# A nanobody against a MoaD/ThiS family protein

How do you hold on to a surface that is part exposed strand and part greasy patch, with charges around the rim? The strand offers backbone hydrogen bonds, the patch offers nonpolar carbon, and any polar group that gives up its water needs a new partner. That is the problem posed by our target, a MoaD/ThiS family protein from Ignisphaera aggregans. The structures and binding outcomes here are all predictions, with no measurements behind them.

Target sequence: MRLKIKLFSVYKEAFGLHEITVELHANEITVENLINTLATISAKFNKIVKEFPPAILVNGLPLQKSDKIYGDCEVVLFPPASGGFLVKSFSSLRGTSNSKIS

Starting nanobody: QVQLQESGGGSVQAGGSLTLSCAASGYTGSIKYTGWFRQAPGKENEGVAAISRGGRITTYADSVKGRFTISRDNAKDTVYLRMNSLKPEDTAIYYCASGSDITLDPDEVDYWGQGTQVTVSS

Structure prediction before any mutation:
Amino acid sequence: MRLKIKLFSVYKEAFGLHEITVELHANEITVENLINTLATISAKFNKIVKEFPPAILVNGLPLQKSDKIYGDCEVVLFPPASGGFLVKSFSSLRGTSNSKIS
Amino acid sequence: QVQLQESGGGSVQAGGSLTLSCAASGYTGSIKYTGWFRQAPGKENEGVAAISRGGRITTYADSVKGRFTISRDNAKDTVYLRMNSLKPEDTAIYYCASGSDITLDPDEVDYWGQGTQVTVSS
Repeated sequence: MRLKIKLFSVYKEAFGLHEITVELHANEITVENLINTLATISAKFNKIVKEFPPAILVNGLPLQKSDKIYGDCEVVLFPPASGGFLVKSFSSLRGTSNSKIS
Repeated sequence: QVQLQESGGGSVQAGGSLTLSCAASGYTGSIKYTGWFRQAPGKENEGVAAISRGGRITTYADSVKGRFTISRDNAKDTVYLRMNSLKPEDTAIYYCASGSDITLDPDEVDYWGQGTQVTVSS
């Protein structure tokens, strides 16, 4: 399976990368194991995900850490939507342009 | 000691293809990725593509996405950069690089190769 990982905010800053492709021989992976896989290749990312656990969208749908990802898809890592922080605008986000997203 | 040796550079006309190779030796357990960087005359060094040591994780600069493919031979510590649809703007010295944290930022690279010249004529 092939996953396209899009990184925003502190996760983008920790990697210094906007997009990472992960190729797996498996047909599924949990959200938690995907995050752990990314953490093995960046000490900065490993540190930031422990401090700031990311919110996860898979093909635009929110998933929890124990949920499984199947097939080829897009995975978005961004800061959790809690009071006081911005999430970057996406064209697919409820059809609203220029949403407060970072 | 970590050693990186590039090969496969040369001259090609715009629209052509080249494949670069980076043979690595002396890797420690802390080495997690191999990447390609380039520096054109009068320009800053910039990341092109990187691949994790296990070969499962890749990233590309936007300027090369869809044209370049990074890959590795699992049986050897050899990384390839297949460059298709080459443009004159791709003319540069290409450097193999490695380190502990995957990056396209040249300031965060731990080890550098010697470089190989790629020249794309219009």

Numbering runs sequentially along each chain, without an antibody scheme. In the starting model, the binder's CDR2 lies along the target strand from Glu19 to Glu23, while CDR3 meets target Phe15, Leu17 and the stretch from Ile41 to Lys44. Every mutation is in the binder, and each mutant is built on, and compared with, the best design so far.

1. We begin with Ile102→Thr in CDR3. The isoleucine rests against target Phe15 and Ile41 and makes a backbone hydrogen bond with Ile41. Predicted binding is sharply reduced, and we keep the starting design. The mutant has no reliable docked arrangement to inspect, but a smaller side chain carrying a hydroxyl probably makes a poor partner for these nonpolar residues.

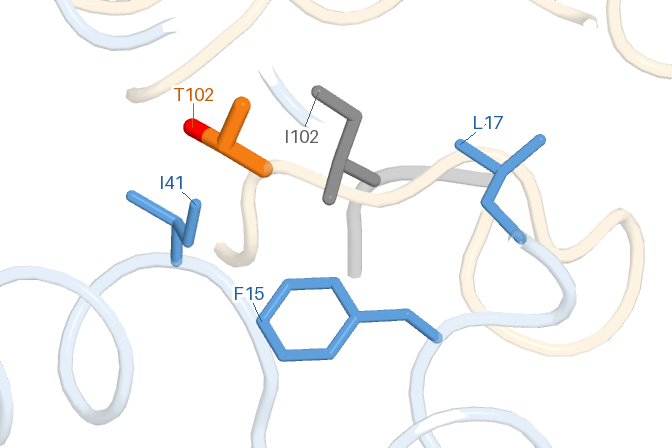
Binder Ile102→Thr beside target Phe15, Leu17 and Ile41, with the old side chain gray, the new one orange and target residues blue. These views use one predicted model apiece and draw its polar contacts as dashes; the description keeps to bonds found in a majority of the models.

2. Next is Ile102→Phe/Asp105→Asn, pairing that same isoleucine with a CDR3 aspartate that has no steady target contact. This mutant comes out ahead in the prediction, and both mutations are carried forward. Phe102 keeps the isoleucine's contacts and adds target Leu17 and Ile20, while Asn105 stays uninvolved. Binder Lys32 now meets target Ile41, though binder Asp101 loses some packing. The ring plausibly covers the patch more fully, but we cannot divide the credit between the mutations.

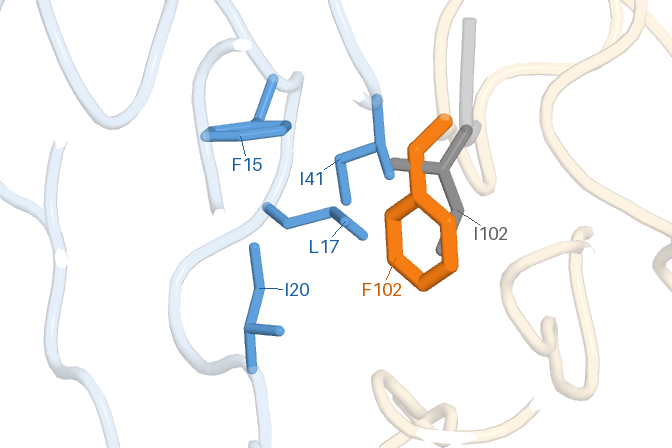
Binder Ile102→Phe with target Phe15, Leu17, Ile20 and Ile41.

3. In CDR2 we try Arg56→His/Thr58→Pro. Arg56 hydrogen-bonds to target His25 and, backbone to backbone, to Glu23; Thr58 pairs with the backbone of target Thr21. The modelled interaction gets much weaker. His56 keeps the bond to Glu23 and leans on that residue, but loses His25, and Pro58 only grazes Thr21. Proline has no amide hydrogen to donate, so disrupted strand pairing is the likely cause, although histidine may contribute.

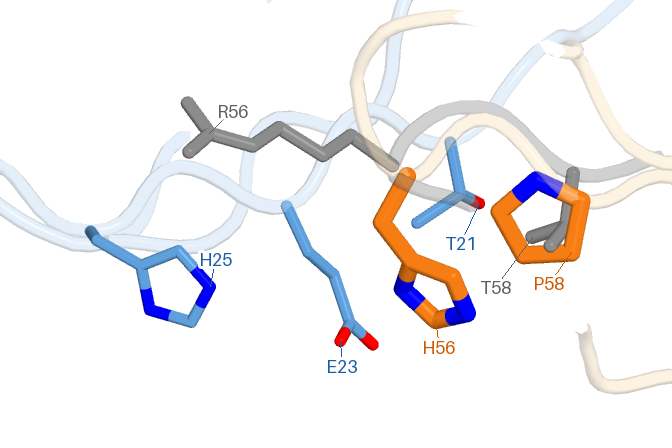
Binder Arg56→His/Thr58→Pro opposite target Thr21, Glu23 and His25.

4. Asp101→Phe replaces a CDR3 residue that hydrogen-bonds to target Ser42 and to the backbone of Ala43 and Lys44. The change is predicted to be strongly deleterious. The ring lies against Ser42, and those hydrogen bonds vanish. Ala43 and Lys44 begin a helix, where free backbone amides typically welcome an oxygen acceptor, and phenylalanine has none to offer.

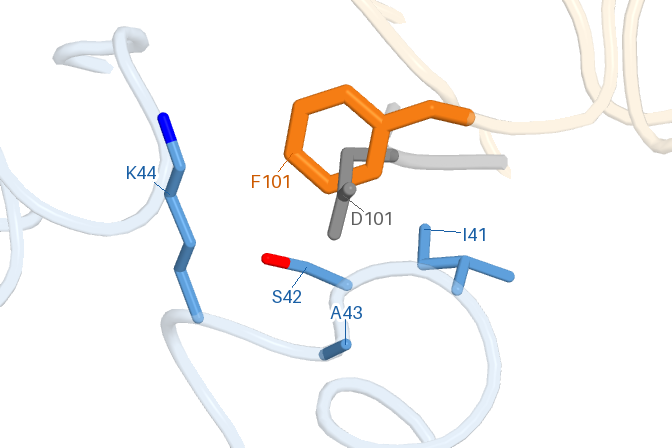
Binder Asp101→Phe near target Ile41, Ser42, Ala43 and Lys44.

5. Tyr33→Glu alters a CDR1 residue with no lasting contact to the target. The mutant scores below the best design so far in the prediction. Glu33 makes no steady contact either, but its neighbor Lys32 loses hold of target Ile41. Perhaps the tyrosine supports the binding loops from within the nanobody.

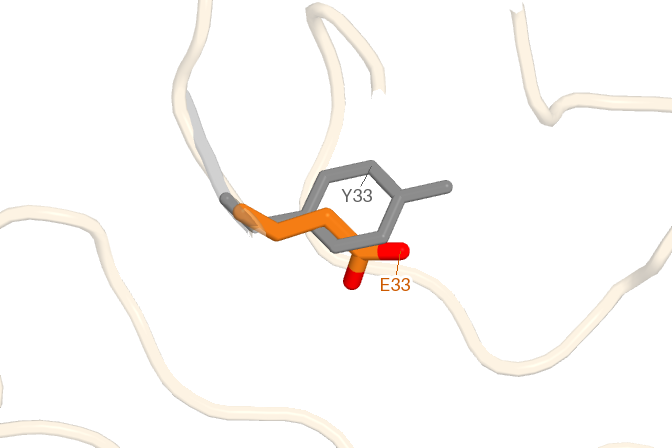
Binder Tyr33→Glu, with no target residue close enough to be drawn.

6. Back in CDR3, Thr103→Leu changes a residue that just brushes target Phe15 and Leu17. Predicted binding is greatly reduced. The leucine brushes only Phe15, a difference too small to explain the result. The threonine may help shape the loop between binder residues 102 and 104.

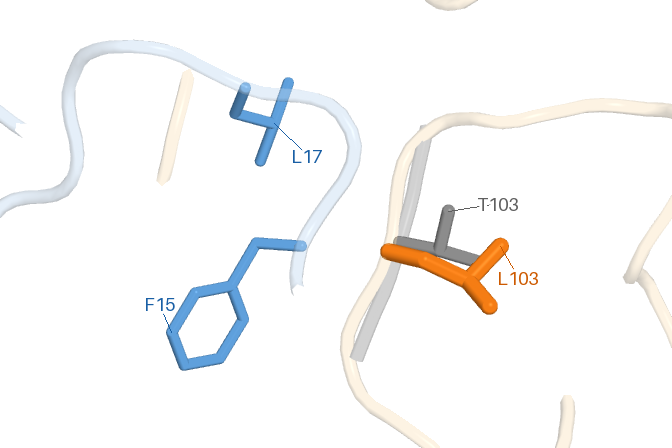
Binder Thr103→Leu beside target Phe15 and Leu17.

7. Arg56→Lys keeps the positive charge at the position that bonds to target His25 and the Glu23 backbone. Predicted binding is essentially unchanged, so arginine stays. Lysine preserves the backbone bond and drops the one to His25, which suggests that the His25 contact is worth little.

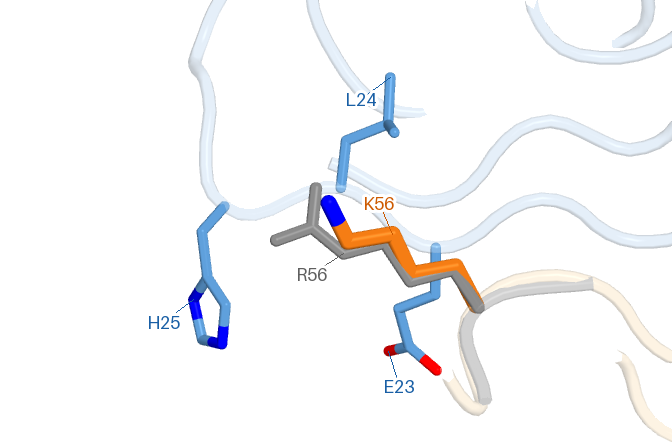
Binder Arg56→Lys with target Glu23, Leu24 and His25.

8. Ser100→Trp puts a large ring system in place of a CDR3 serine that skims target Ile41 and Ser42. The mutation is predicted to be neutral and is not kept. Tryptophan makes only a glancing contact with Ile41, so its extra surface apparently finds little target to cover.

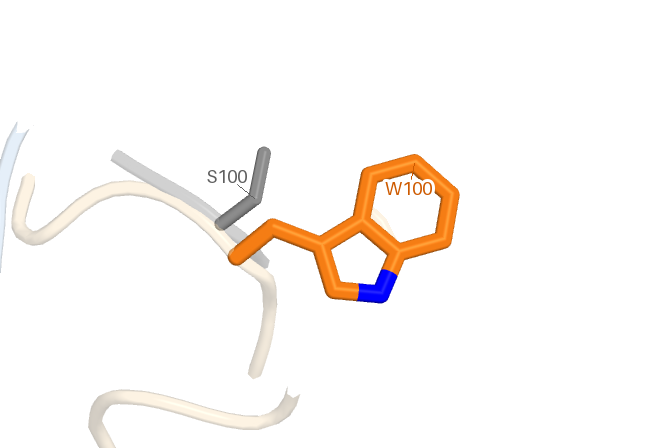
Binder Ser100→Trp, with no target residue within drawing range.

9. Now consider Lys32→Leu/Thr59→Lys. Lys32 in CDR1 lies against target Ile41, while Thr59 in CDR2 touches target Leu17 and hydrogen-bonds to the Glu19 backbone. The mutant falls far behind in the prediction, and no dependable complex emerges. A long, charged lysine might fit badly in the threonine's place beside Leu17, but either mutation could be responsible.

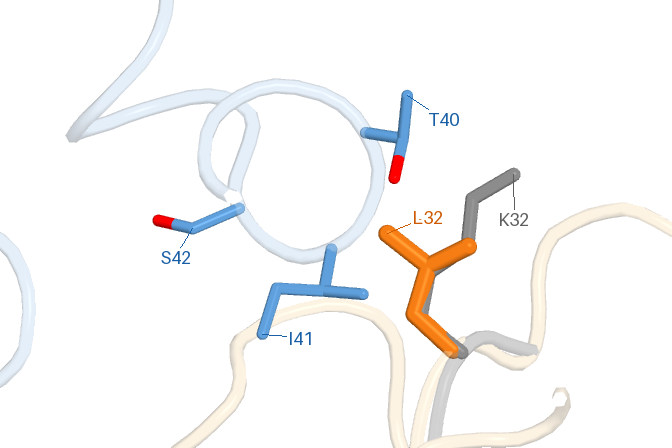
Binder Lys32→Leu, laid onto the earlier design's pose, with target Thr40, Ile41 and Ser42.

10. Ser100→Ala/Leu104→Val trims both the serine at the edge of target Ile41 and Ser42 and the CDR3 leucine that sits on target Leu17. Here the modelled interaction gets far weaker. Ala100 still skims Ile41, Val104 still meets Leu17, and binder Ile57 even picks up target Thr37, so the contacts give no clear explanation. Since position 100 tolerates tryptophan, the shorter reach of valine is the likelier, though unproven, cause.

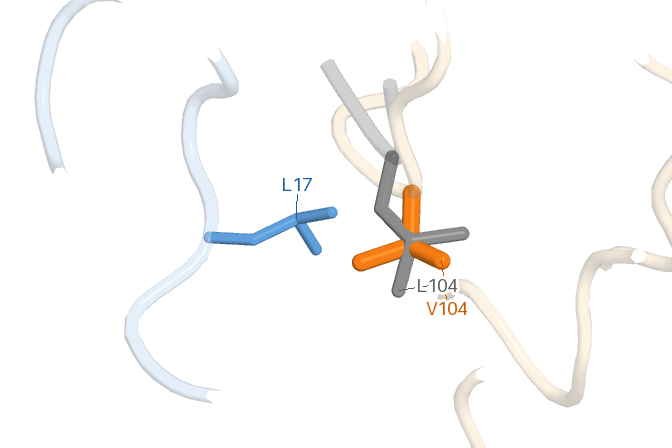
Binder Leu104→Val next to target Leu17.

11. Arg56→Val/Thr103→Ile introduces branched nonpolar side chains in both CDR2 and CDR3. The arginine bonds to target Glu23 and His25, and the threonine lightly touches target Phe15 and Leu17. The pair is predicted to be highly deleterious. Val56 retains the backbone bond but not the one to His25, and Ile103 settles against Phe15. Given the earlier leucine result, we may suspect position 103, but this mutant cannot separate the two.

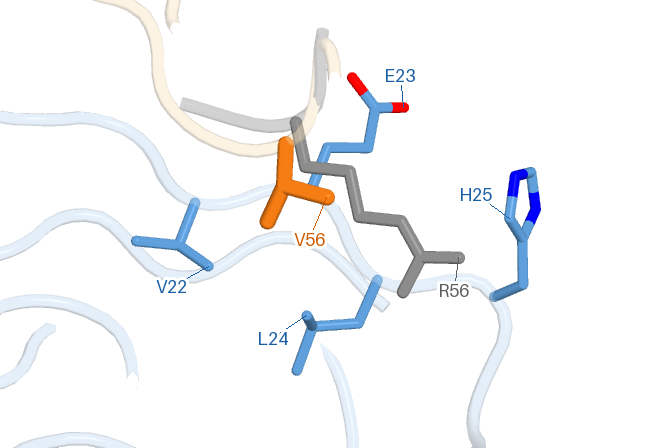
Binder Arg56→Val near target Val22, Glu23, Leu24 and His25.

12. With Arg56→Phe/Thr58→Asp we return to the residues that pair with the backbone of target Glu23 and Thr21. Predicted binding is reduced. Both backbone bonds survive, and Phe56 trades target His25 for contact with Leu24. Asp58, however, puts a negative charge close to target Glu23, just as the arginine's positive charge is removed. Repulsion is a reasonable explanation, though the mutations are not tested apart.

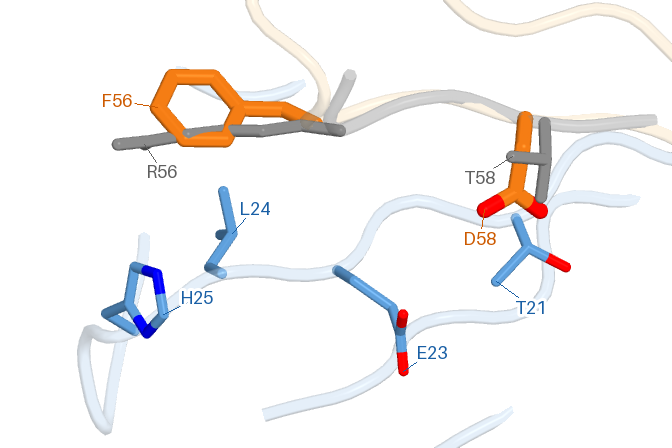
Binder Arg56→Phe/Thr58→Asp opposite target Thr21, Glu23, Leu24 and His25.

13. Asp101→Glu adds a methylene to the acid that bonds to target Ser42 and the backbone of Ala43 and Lys44. The modelled interaction gets stronger, making this the best design so far. Glutamate keeps those hydrogen bonds and also lies against all three residues, although binder Ile57 loses touch with target Ile20 and Val22. The longer chain seems to add packing while still presenting its carboxylate to the start of the helix.

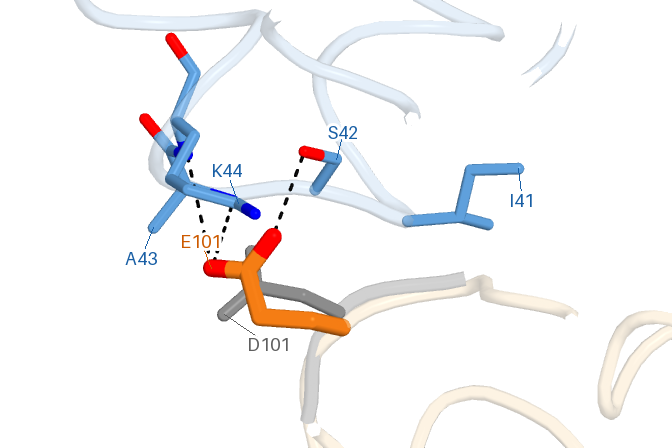
Binder Asp101→Glu with target Ile41, Ser42, Ala43 and Lys44.

14. Phe102→Val/Glu108→Tyr involves two CDR3 residues. In the current model, the phenylalanine covers target Phe15, Leu17 and Ile41, and the glutamate forms a salt bridge with target Lys44. The mutant comes out far behind in the prediction, without a trustworthy binding arrangement. Valine offers less nonpolar surface and tyrosine cannot replace the charge pair; either loss, or both, could matter.

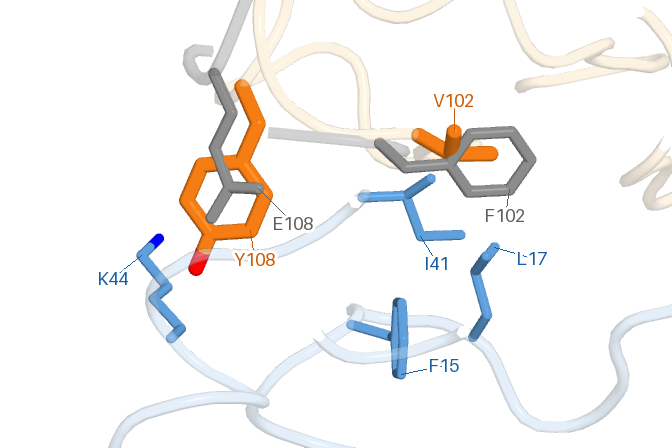
Binder Phe102→Val/Glu108→Tyr with target Phe15, Leu17, Ile41 and Lys44.

15. Phe102→Leu changes only the ring that lies on target Phe15, Leu17 and Ile41. Predicted binding drops steeply. Leucine keeps the backbone bond to Ile41 and touches Leu17, Ile20 and Ile41, but misses Phe15. Binder Lys32 and Glu101 also lose packing against target Ile41 and Lys44, respectively. Being hydrophobic appears insufficient here: reaching Phe15, as both isoleucine and phenylalanine do, probably matters.

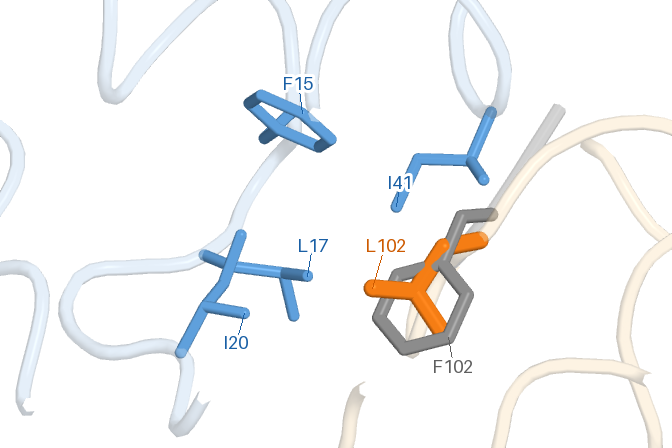
Binder Phe102→Leu among target Phe15, Leu17, Ile20 and Ile41.

16. We now take Arg56→Val by itself, in a design where the arginine's only steady contact is its backbone bond with target Glu23. Predicted binding is improved, and the valine is carried forward. It keeps that bond and nestles against target Leu24, while binder Ile57 gains target Thr37 and binder Asp62 hydrogen-bonds to target His18. Valine favors strand geometry, which may help seat CDR2. This also points to Ile103 as the problem in mutant 11, although that design still had Asp101.

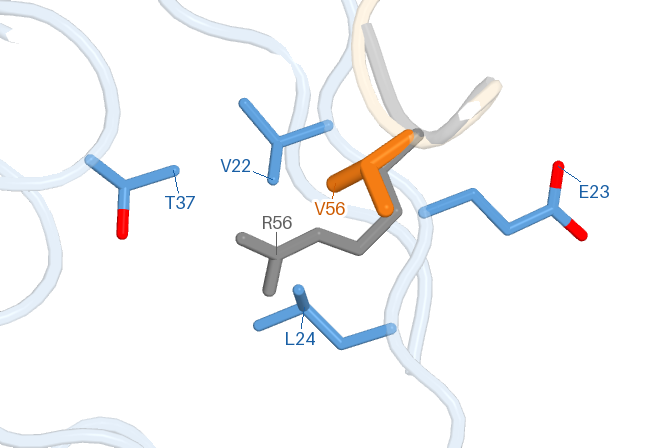
Binder Arg56→Val with target Val22, Glu23, Leu24 and Thr37.

17. Leu104→Asp exchanges the leucine resting on target Leu17 for an acid. The change is predicted to be severely deleterious, and the model cannot place the nanobody with confidence. The likely reason is that a carboxylate would have to shed water against a nonpolar side chain that offers nothing in return.

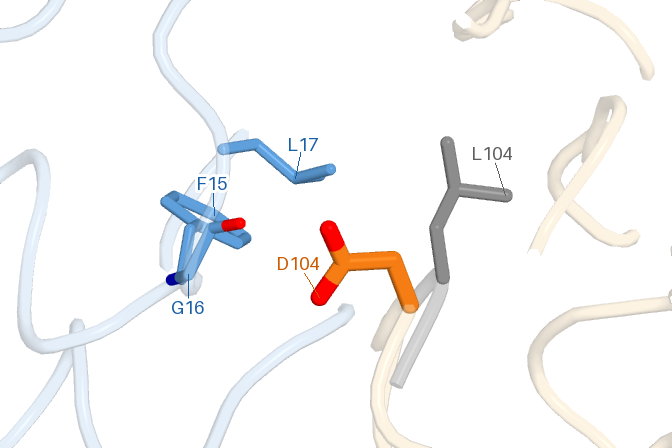
Binder Leu104→Asp, laid onto the earlier design's pose, beside target Phe15, Gly16 and Leu17.

18. Glu101→Ile replaces the acid that now hydrogen-bonds to target Ser42 and the Ala43 backbone and lies against Ser42 and Lys44. This mutant scores far below the best design so far in the prediction. Isoleucine merely grazes target Ile41, while binder Phe102 loses target Phe15 and binder Lys32 loses Ile41. As with phenylalanine at position 101, the hydrogen bonds disappear, and here their loss seems to loosen the neighboring contacts too.

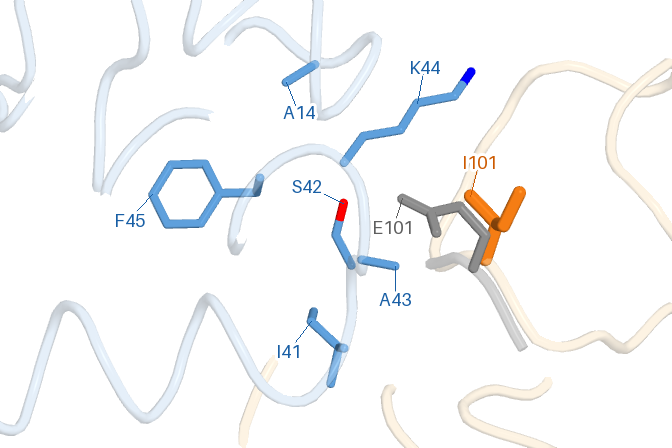
Binder Glu101→Ile with target Ala14, Ile41, Ser42, Ala43, Lys44 and Phe45.

The best design overall is mutant 16, which carries Arg56→Val/Asp101→Glu/Ile102→Phe/Asp105→Asn. Its interface is modelled with confidence, and its predicted binding is greatly improved over the start.

Final nanobody: QVQLQESGGGSVQAGGSLTLSCAASGYTGSIKYTGWFRQAPGKENEGVAAISRGGVITTYADSVKGRFTISRDNAKDTVYLRMNSLKPEDTAIYYCASGSEFTLNPDEVDYWGQGTQVTVSS

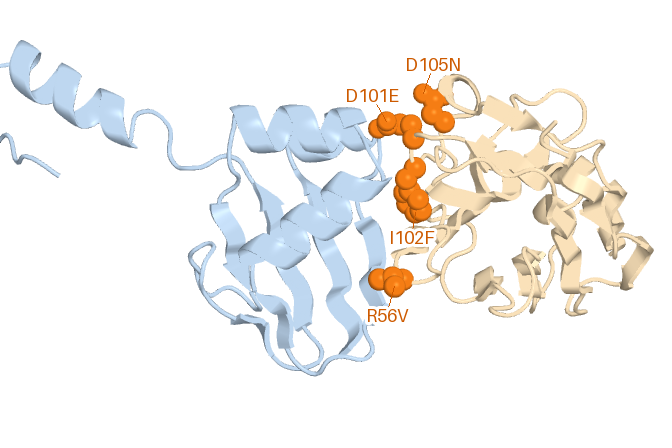
The whole final complex, with the target pale blue, the binder pale orange and side chains that differ from the start as orange spheres.

So what does this target want? In CDR3, the predictions favor phenylalanine at binder position 102, spanning target Phe15, Leu17 and Ile41, and leucine at 104, resting on Leu17. At 101 they favor an acid, glutamate over aspartate, to hydrogen-bond with target Ser42 and the helix backbone beyond it.

In CDR2, they favor intact backbone pairing from binder positions 56 and 58 to target Glu23 and Thr21, with valine at 56 beside Leu24. Binder Ile57, Thr59 and Lys32 add packing, and salt bridges join binder Lys65 to target Glu19 and binder Glu108 to target Lys44, though none of these residues is tested alone.

The predictions argue against nonpolar replacements at 101, smaller or polar side chains at 102, and an acid at 104. Less certainly, since they appear only in double mutants, proline and aspartate look unsuitable at 58. Extra bulk at 100 brings no predicted gain, and Tyr33 and Thr103 are best left in place even though they make little or no contact with the target.